# Shaping a nanobody against a DUF11 domain-containing protein

The target was a DUF11 domain-containing protein from Alphaproteobacteria: MTVEIEDAGGEVTLDCQPTRDGDELVFAYTLTNTGGGDIYVLDALPEMDPETGQARVNLDSAVITRGEDDFAHILRGIAPLPKDRTVSVRIIPLATKLPAGATLERRLTVDIPLHETGPYHPDLPIGKYRQRDIRGVILTAQYLAASAEGFGATPVDFAPGLFRVFARNTVGEAASVSCRFSTRGLSILVRTDDFPRP

The starting nanobody, numbered sequentially along its chain, was: QVQLVESGGGSVQAGGSLRLSCAASGSTISNYLMGWYRQAPGKQRELVAAILDEDIIIYADFVKGRFTISRDNAKNTVYLQMNSLKPEDTAVYYCKAIKLGPYANSESYKYWGQGTQVTVSS

Predicted starting complex, target first:
């Protein structure tokens, strides 16, 4: 098992200690703002409580996809648009403010075996999944710097301490840091519409 | 809302067989990833086998070839046939249901049974 950190020269550093904890993958990680201004970590997925209809946040989830590199990609950030359908509104996670010099600790667990998830895909019927062996997982955390062109942040009433954030090009301005965990004996259930069959 | 009840555990001599059952109630388990996990004393819980349907089955490396997982959606039940049992298979065996959904790792999407003891004597 090996762990590699990828930092694209941005304002955030990542300290990540992924492990296999029995029936889960566990990512204990710390983000540190090494820049001179505020950043906003995009890891609070909004969801609708099915019983109350009230908006709520989920800090315990991620978007999981299988990449072409035989790694599962675990994203806490802006989910890519699906190839197989038109989306009317792009989903942007809520954000945690991380001032210059501050740190943010997070813990994410992912069940073994893995399965693909995403905010744009409803459940598929049984028989629309395929099993694929993977060489490991890549955890990616995305953030938006307050220095981004056209940046704004608005507090969220139902989630004190969280912000809706935007920029002139929010998707293009979002930056990322990643933790690659190479390990054997993992597989992922892949949606058929993301891996077309002949 | 899903309730899982395991049965079929017990004591058996090495080389023997057991069949575990996991009966689900409260909701149908179609679209659930069903799995068997085990935990021996002082060890972490580990995957034994998982099934989504007859064609999508995952086994842990240590049990492949000896155990068979199967699923009967009409009976809302998952089975684990355990053959050629060894003393190191002694553990509590748990059934788990994970509803496949738009977000991973929400506790509102996973359910555990109470466990059933399997004891394999030499």
């Amino acid at each position: 098992m090996t762990v590699e950190i990828e930092d694209a020269g941005g304002e955030v550093t990542l300290d990540c200690q992924p492990t296999r904890d029995g029936d889960e993958l566990v990512f204990a990680y710390t983000l540190t703002n090494t820049g001179g201004g505020d950043i906003y970590v995009l890891d609070a997925l909004p969801e609708m409580d099915p019983e109350t209809g009230q908006a709520r946040v989920n800090l315990d989830s991620a978007v999981i996809t299988r990449g072409e590199d035989d790694f599962a990609h675990i994203l806490r950030g802006i989910a890519p648009l699906p190839k197989d359908r038109t989306v009317s509104v792009r989903i942007i996670p809520l954000a945690t403010k991380l001032p210059a010099g501050a740190t943010l600790e997070r813990r994410l667990t992912v069940d073994i075996p893995l399965h693909e998830t995403g905010p744009y895909h409803p459940d598929l019927p049984i028989g629309k999944y395929r099993q694929r062996d993977i060489r490991g997982v890549i955890l990616t955390a995305q953030y938006l710097a307050a220095s981004a062109e056209g940046f704004g942040a608005t507090p969220v009433d139902f989630a004190p301490g969280l912000f809706r954030v935007f920029a002139r090009n929010t998707v293009g301005e979002a930056a990322s840091v990643s933790c690659r965990f190479s390990t054997r004996g993992l597989s992922i259930l892949v949606r058929t519409d993301d891996f077309p069959r002949p | 809302q899903v309730q899982l009840v395991e049965s079929g555990g017990g004591s058996v001599q090495a080389g023997g067989s057991l069949r575990l059952s996991c009966a689900a109630s409260g909701s149908t388990i179609s679209n659930y990833l069903m799995g068997w996990y085990r935990q021996a004393p002082g060890k972490q819980r580990e995957l034994v086998a998982a099934i989504l349907d007859e064609d999508i089955i995952i086994y842990a490396d240590f049990v492949k070839g000896r155990f068979t997982i199967s699923r009967d959606n009409a009976k809302n039940t998952v089975y684990l046939q355990m053959n050629s049992l060894k003393p190191e298979d002694t553990a509590v065996y748990y059934c788990k249901a994970i509803k496949l959904g738009p977000y991973a790792n929400s506790e509102s999407y996973k359910y555990w049974g109470q466990g059933t003891q399997v004891t394999v004597s030499s």

All structures and binding effects described here were predicted by computer, not measured in a laboratory.

## The CDR3 loop and its surroundings

The first mutant carried A104V/S106Y in CDR3. In the starting baseline, A104 rested against target I64, and S106 only grazed target N58. For predicted binding, the pair was beneficial, and it became the baseline. V104 fitted against target S61, A62 and I64 and formed backbone hydrogen bonds with S61 and A62, while Y106 lay against target E47. The larger side chains probably filled unused space, although neither can be credited alone.

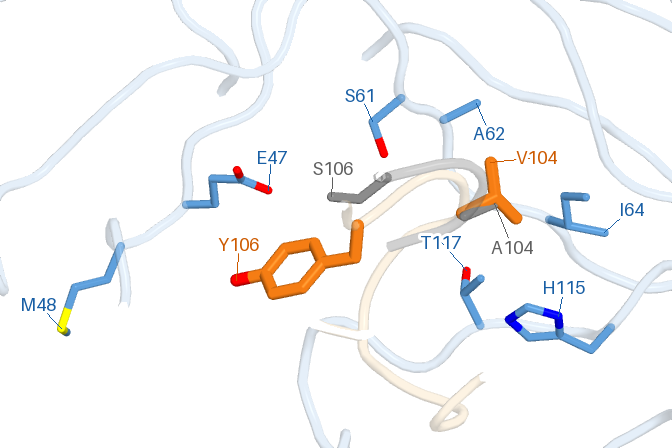
A104V/S106Y near target E47, S61, A62 and I64, with old side chains gray, new ones orange and target residues blue. Only one of the repeated predictions is pictured each time, with dashes for its possible hydrogen bonds; the description keeps to bonds found in a majority of the models.

P102Y/E107A replaced a proline that lay against target P119 and P122 and a glutamate with no steady partner. When the pair was modeled, the complex was greatly destabilized, so the baseline stayed. Y102 touched target G118 and P119, but the binder shifted, and its Y103 left target L45 and V63. Proline restricts the backbone and may have helped hold the neighboring tyrosine in place.

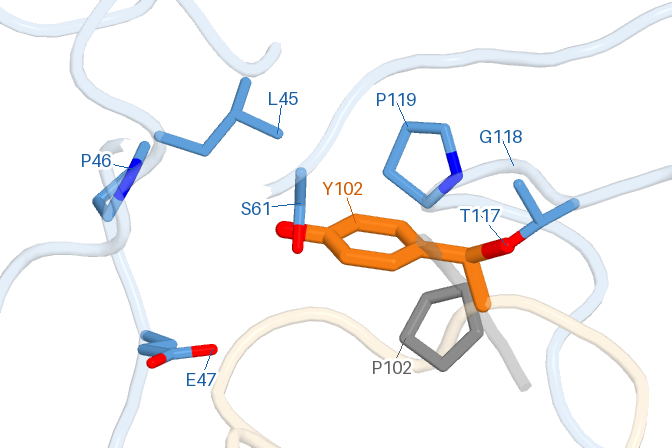
P102Y near target T117, G118 and P119.

I56L/L100F/Y103K changed I56, which touched target Y129; L100, which touched target H115 and Y129; and Y103, which sat among target L45, A62, V63 and P119. In the prediction, this binder fell far short of the baseline and was dropped. It could not be placed reliably, so its contacts are unknown. Putting a charged lysine into a nonpolar patch was one plausible cost.

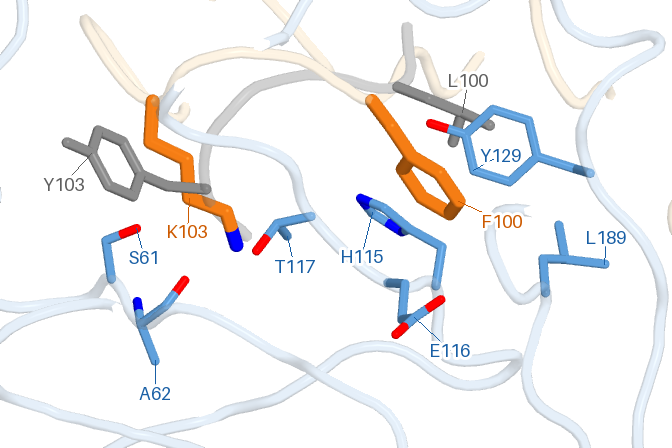
Y103K and L100F, with the mutant laid onto the earlier pose, near target A62, H115 and Y129.

G101Q/Y103W enlarged that same tyrosine and a glycine whose backbone hydrogen-bonded to target G118. The model estimated that the pair diminished binding, and it was not kept. W103 retained the tyrosine's partners, while Q101 only brushed the target. Farther away, binder R45 lost its backbone hydrogen bond to target D23, suggesting that extra bulk in the loop disturbed how the framework sat.

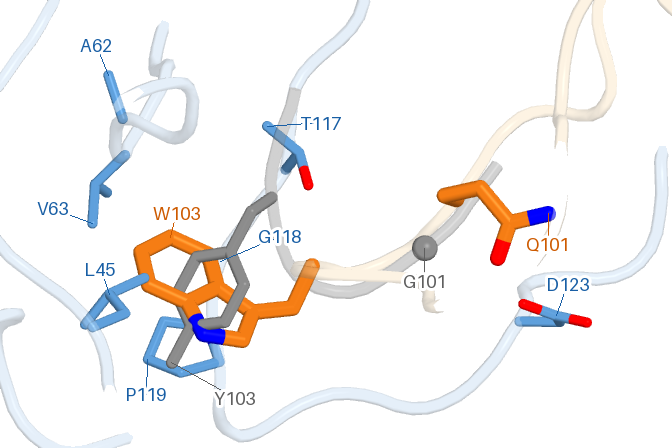
G101Q/Y103W near target L45, V63, G118 and P119.

S30L/I56P/Y106K spanned all three CDRs. S30 had skimmed target I126, I56 had touched target Y129, and Y106 had rested on target E47. Per the model, the mutations probably left recognition intact, and the baseline was retained. K106 formed a salt bridge with target E47 but approached the positive target R56, and P56 had no steady contact. The binder shifted, gaining a salt bridge from its K96 to target D23 while losing contacts with target I112 and P113. These changes may have canceled out.

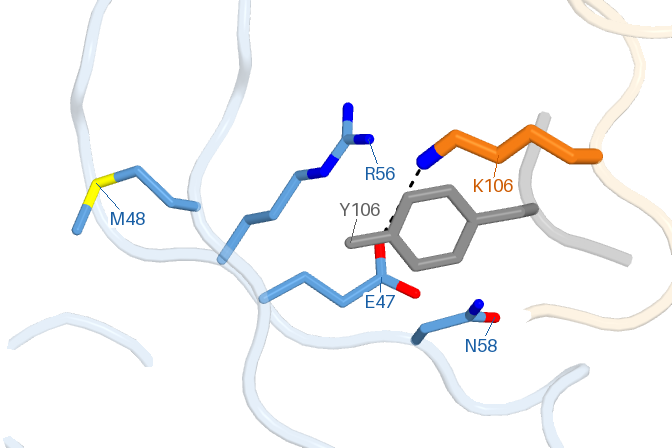
Y106K near target E47, M48, R56 and N58.

L100I/G101L altered the leucine against target H115 and Y129 and the glycine bonded to target G118. For predicted binding, this was very harmful, and the baseline stood. No trustworthy arrangement of the complex emerged, so contacts cannot explain the loss. Isoleucine branches closer to the backbone than leucine, and glycine allows turns that other residues resist, so either mutation could have strained the loop.

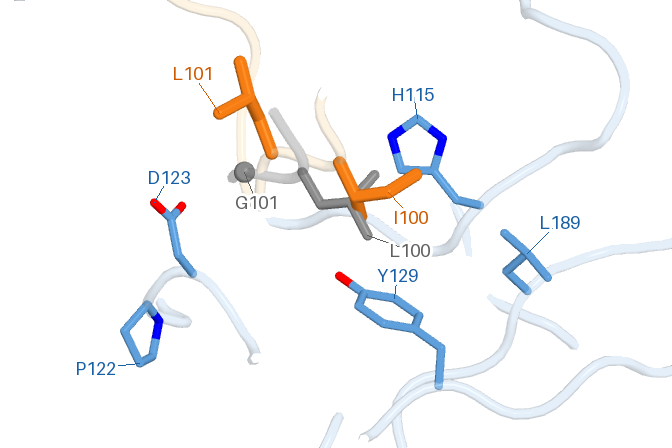
L100I/G101L near target H115, P122 and Y129.

## CDR2 and the neighboring loops

In D55R/I56T/S108D, the old D55 had no steady partner, I56 touched target Y129, and S108 touched target P50. When these mutations were modeled, the complex was stabilized, and all three entered the baseline. R55 hydrogen-bonded to the backbone of target G127, despite the like charge of target R130 nearby. T56 bonded to the backbone of target Y129 and leaned on R130, while D108 made no lasting contact. The new CDR2 hydrogen bonds were a plausible source of the gain.

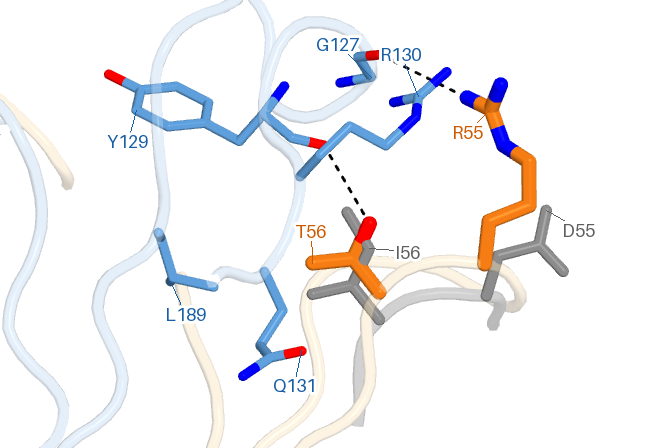
D55R and I56T near target G127, Y129 and R130.

T28S/R55E/P102Y changed a threonine with no steady contact, the arginine bonded to target G127, and a proline that now only grazed target T117 and G118. This binder was predicted to underperform the baseline and was set aside. E55 lost the G127 bond. Y102 spread across target L45, G118, P119 and P122, but binder V104 lost its hydrogen bond to target S61. The tyrosine's added contacts apparently did not repay the losses elsewhere.

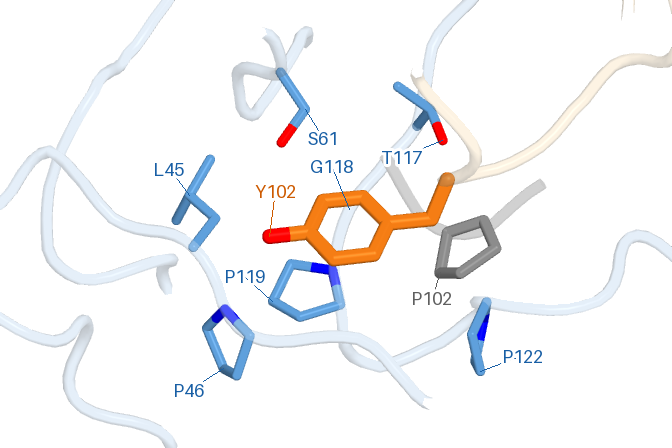
P102Y near target L45, G118, P119 and P122.

N31Y/L52T/L100N replaced N31, which brushed target I126; L52, which lay against target I126, Y129 and L189; and L100, beside target H115 and Y129. The model estimated that binding was sharply diminished, and the mutant was discarded. Y31 reached target D123, L124 and P125, and N100 kept the leucine's partners, but T52 no longer met target Y129. Exchanging both leucines for polar residues probably weakened the hydrophobic cover around that ring.

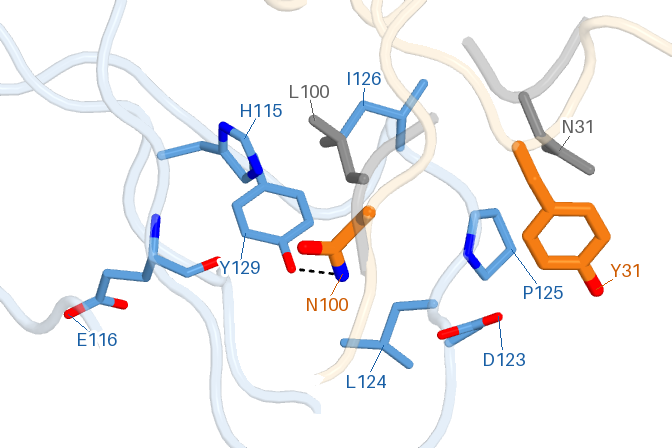
N31Y and L100N near target H115, D123, P125 and Y129.

R55K/V104F altered the arginine bonded to target G127 and the valine nestled against target S61, A62 and I64. Per the model, the pair probably impaired recognition severely, so the baseline held. K55 found no steady partner. F104 lay instead against target L45, E47, I91 and P119, and binder N105 lost its hydrogen bonds to target D60 and T109. The ring seemed too large for the valine's site and may have rearranged the loop.

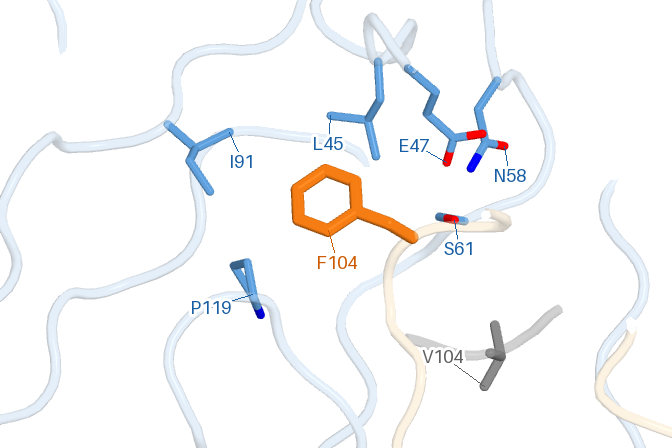
V104F, with the old binder laid onto the new pose, near target L45, E47, I91 and P119.

## The middle of CDR3 and the edge of CDR1

S30N/G101Q changed two residues in light contact, S30 with target I126 and G101 with target H115 and T117. The pair was harmful to predicted binding and was not carried forward. N30 still only grazed I126, and Q101 made a backbone hydrogen bond to target H115. However, binder R45 lost both its salt bridge and its backbone bond to target D23. This echoed the earlier mutant containing G101Q, which pointed toward the glutamine as the cause.

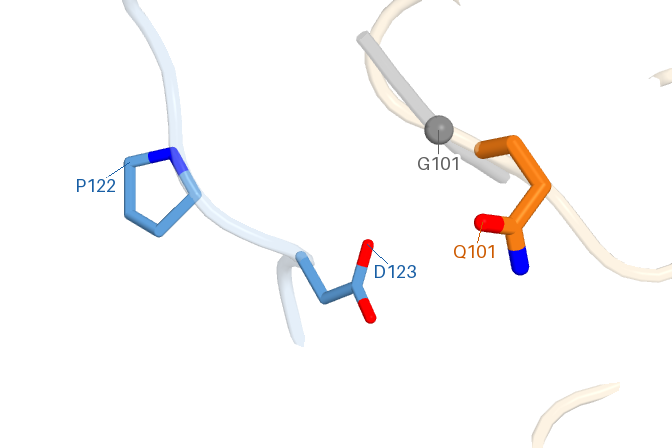
G101Q near target P122 and D123.

S30N/L52F/G101R changed those same lightly engaged residues along with the leucine against target I126, Y129 and L189. The modeled complex was destabilized, and the baseline remained. N30 had no steady contact, F52 touched target I126 and G127 but left Y129 and L189, and the R101 backbone bonded to target H115. Binder Q44 also parted from target D21. A poorly fitting ring, the loss of glycine, or both could have been responsible.

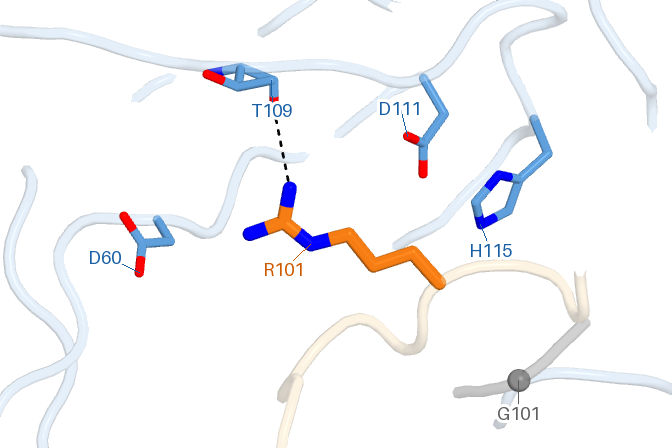
G101R, with the old binder laid onto the new pose, near target D60, T109, D111 and H115.

P102G/V104G/E107D trimmed the proline skimming target T117 and G118, the valine against target S61, A62 and I64, and a glutamate grazing target R56. In the model, this binder underperformed the baseline by a wide margin and was dropped. G102 and G104 made backbone hydrogen bonds to target T117 and S61, respectively, but the valine's packing was gone, and D107 had no steady partner. The added glycines probably also made the loop too flexible.

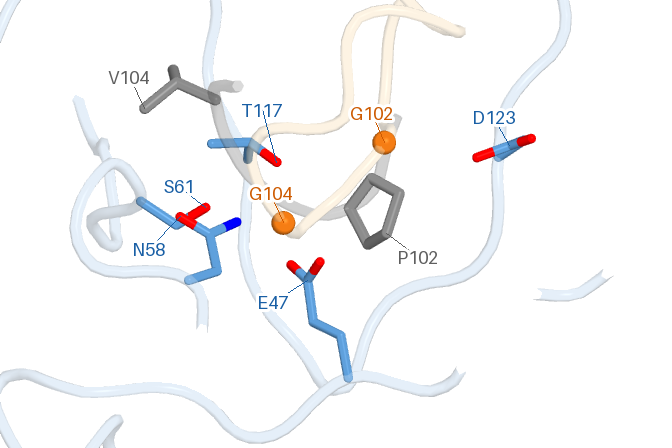
P102G and V104G, with the old binder laid onto the new pose, near target N58, S61 and T117.

## The base of CDR3

In N31K/I98L/Y109Q, the old N31 brushed target I126, I98 rested on target D111, and Y109 had no steady contact. The model estimated that the mutations boosted binding, and they joined the baseline. K31 still only brushed I126, L98 lightly touched target D111 and H115, and Q109 remained without a partner. These contacts did not explain the gain.

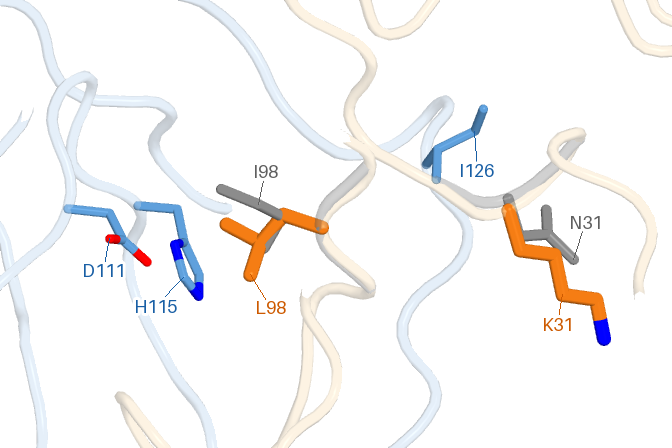
N31K and I98L near target D111, H115 and I126.

L52Q/L98W/G101F replaced the leucine on target I126, Y129 and L189, together with L98 and G101, both in glancing contact around target H115. Per the model, recognition was probably badly impaired, and the baseline was kept. The binder's position was too uncertain to read contacts from. Losing a nonpolar side chain in CDR2 while crowding CDR3 with two rings may have spoiled the fit.

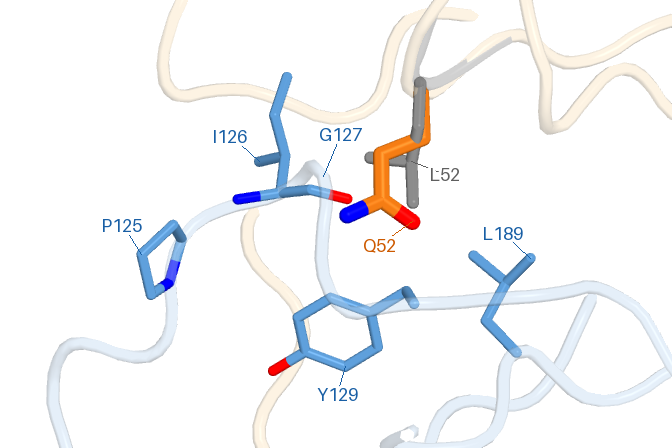
L52Q, with the mutant laid onto the earlier pose, near target I126, Y129 and L189.

L52V/L98K/K110H changed the same CDR2 leucine, the leucine grazing target D111 and H115, and a lysine that formed a salt bridge with D111. For predicted binding, the combination was harmful, and it was not adopted. V52 kept target I126 and L189 but missed Y129, K98 bonded to the backbone of target P113, and H110 offered D111 only a hydrogen bond. The shorter reach and the lost charge pair were both likely costs.

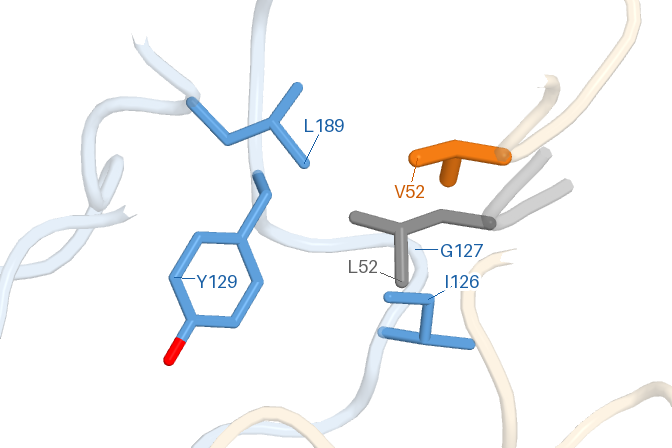
L52V near target I126, Y129 and L189.

## The whole interface

The best design carried N31K/D55R/I56T/I98L/A104V/S106Y/S108D/Y109Q and was predicted to bind far better than the starting nanobody, with a confidently modeled interface.

Its sequence was: QVQLVESGGGSVQAGGSLRLSCAASGSTISKYLMGWYRQAPGKQRELVAAILDERTIIYADFVKGRFTISRDNAKNTVYLQMNSLKPEDTAVYYCKALKLGPYVNYEDQKYWGQGTQVTVSS

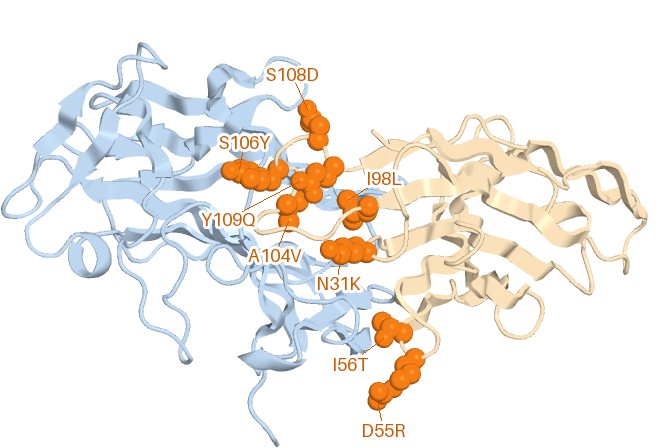
The whole final complex, with the target pale blue, the binder pale orange and side chains that differ from the start as orange spheres.

The predictions favored well-fitted nonpolar side chains at two patches. At one, binder L52 and L100 covered target H115, I126, Y129 and L189. At the other, binder P102, Y103 and V104 supplied a rigid turn, an aromatic ring and a small branched side chain against target L45, A62, V63, I64 and P119.

The favored designs also kept polar anchors: binder Y37, Q44 and R45 along target D21 to D23, binder K96 and K110 paired with target D111, and binder T56 and N105 hydrogen-bonded to the target backbone. In the best design, binder Y106 lay on target E47, and binder D108 formed a salt bridge with target R56, although binder R55 no longer showed its bond to target G127.

Because mutations always came in groups, lessons about single positions remain inferences. With that caution, the predictions argued against replacing binder L52, L100, P102 or Y103, adding a side chain at G101, exchanging V104 for phenylalanine or glycine, or giving up the charge at K110. They favored new contacts that left the existing anchors in place.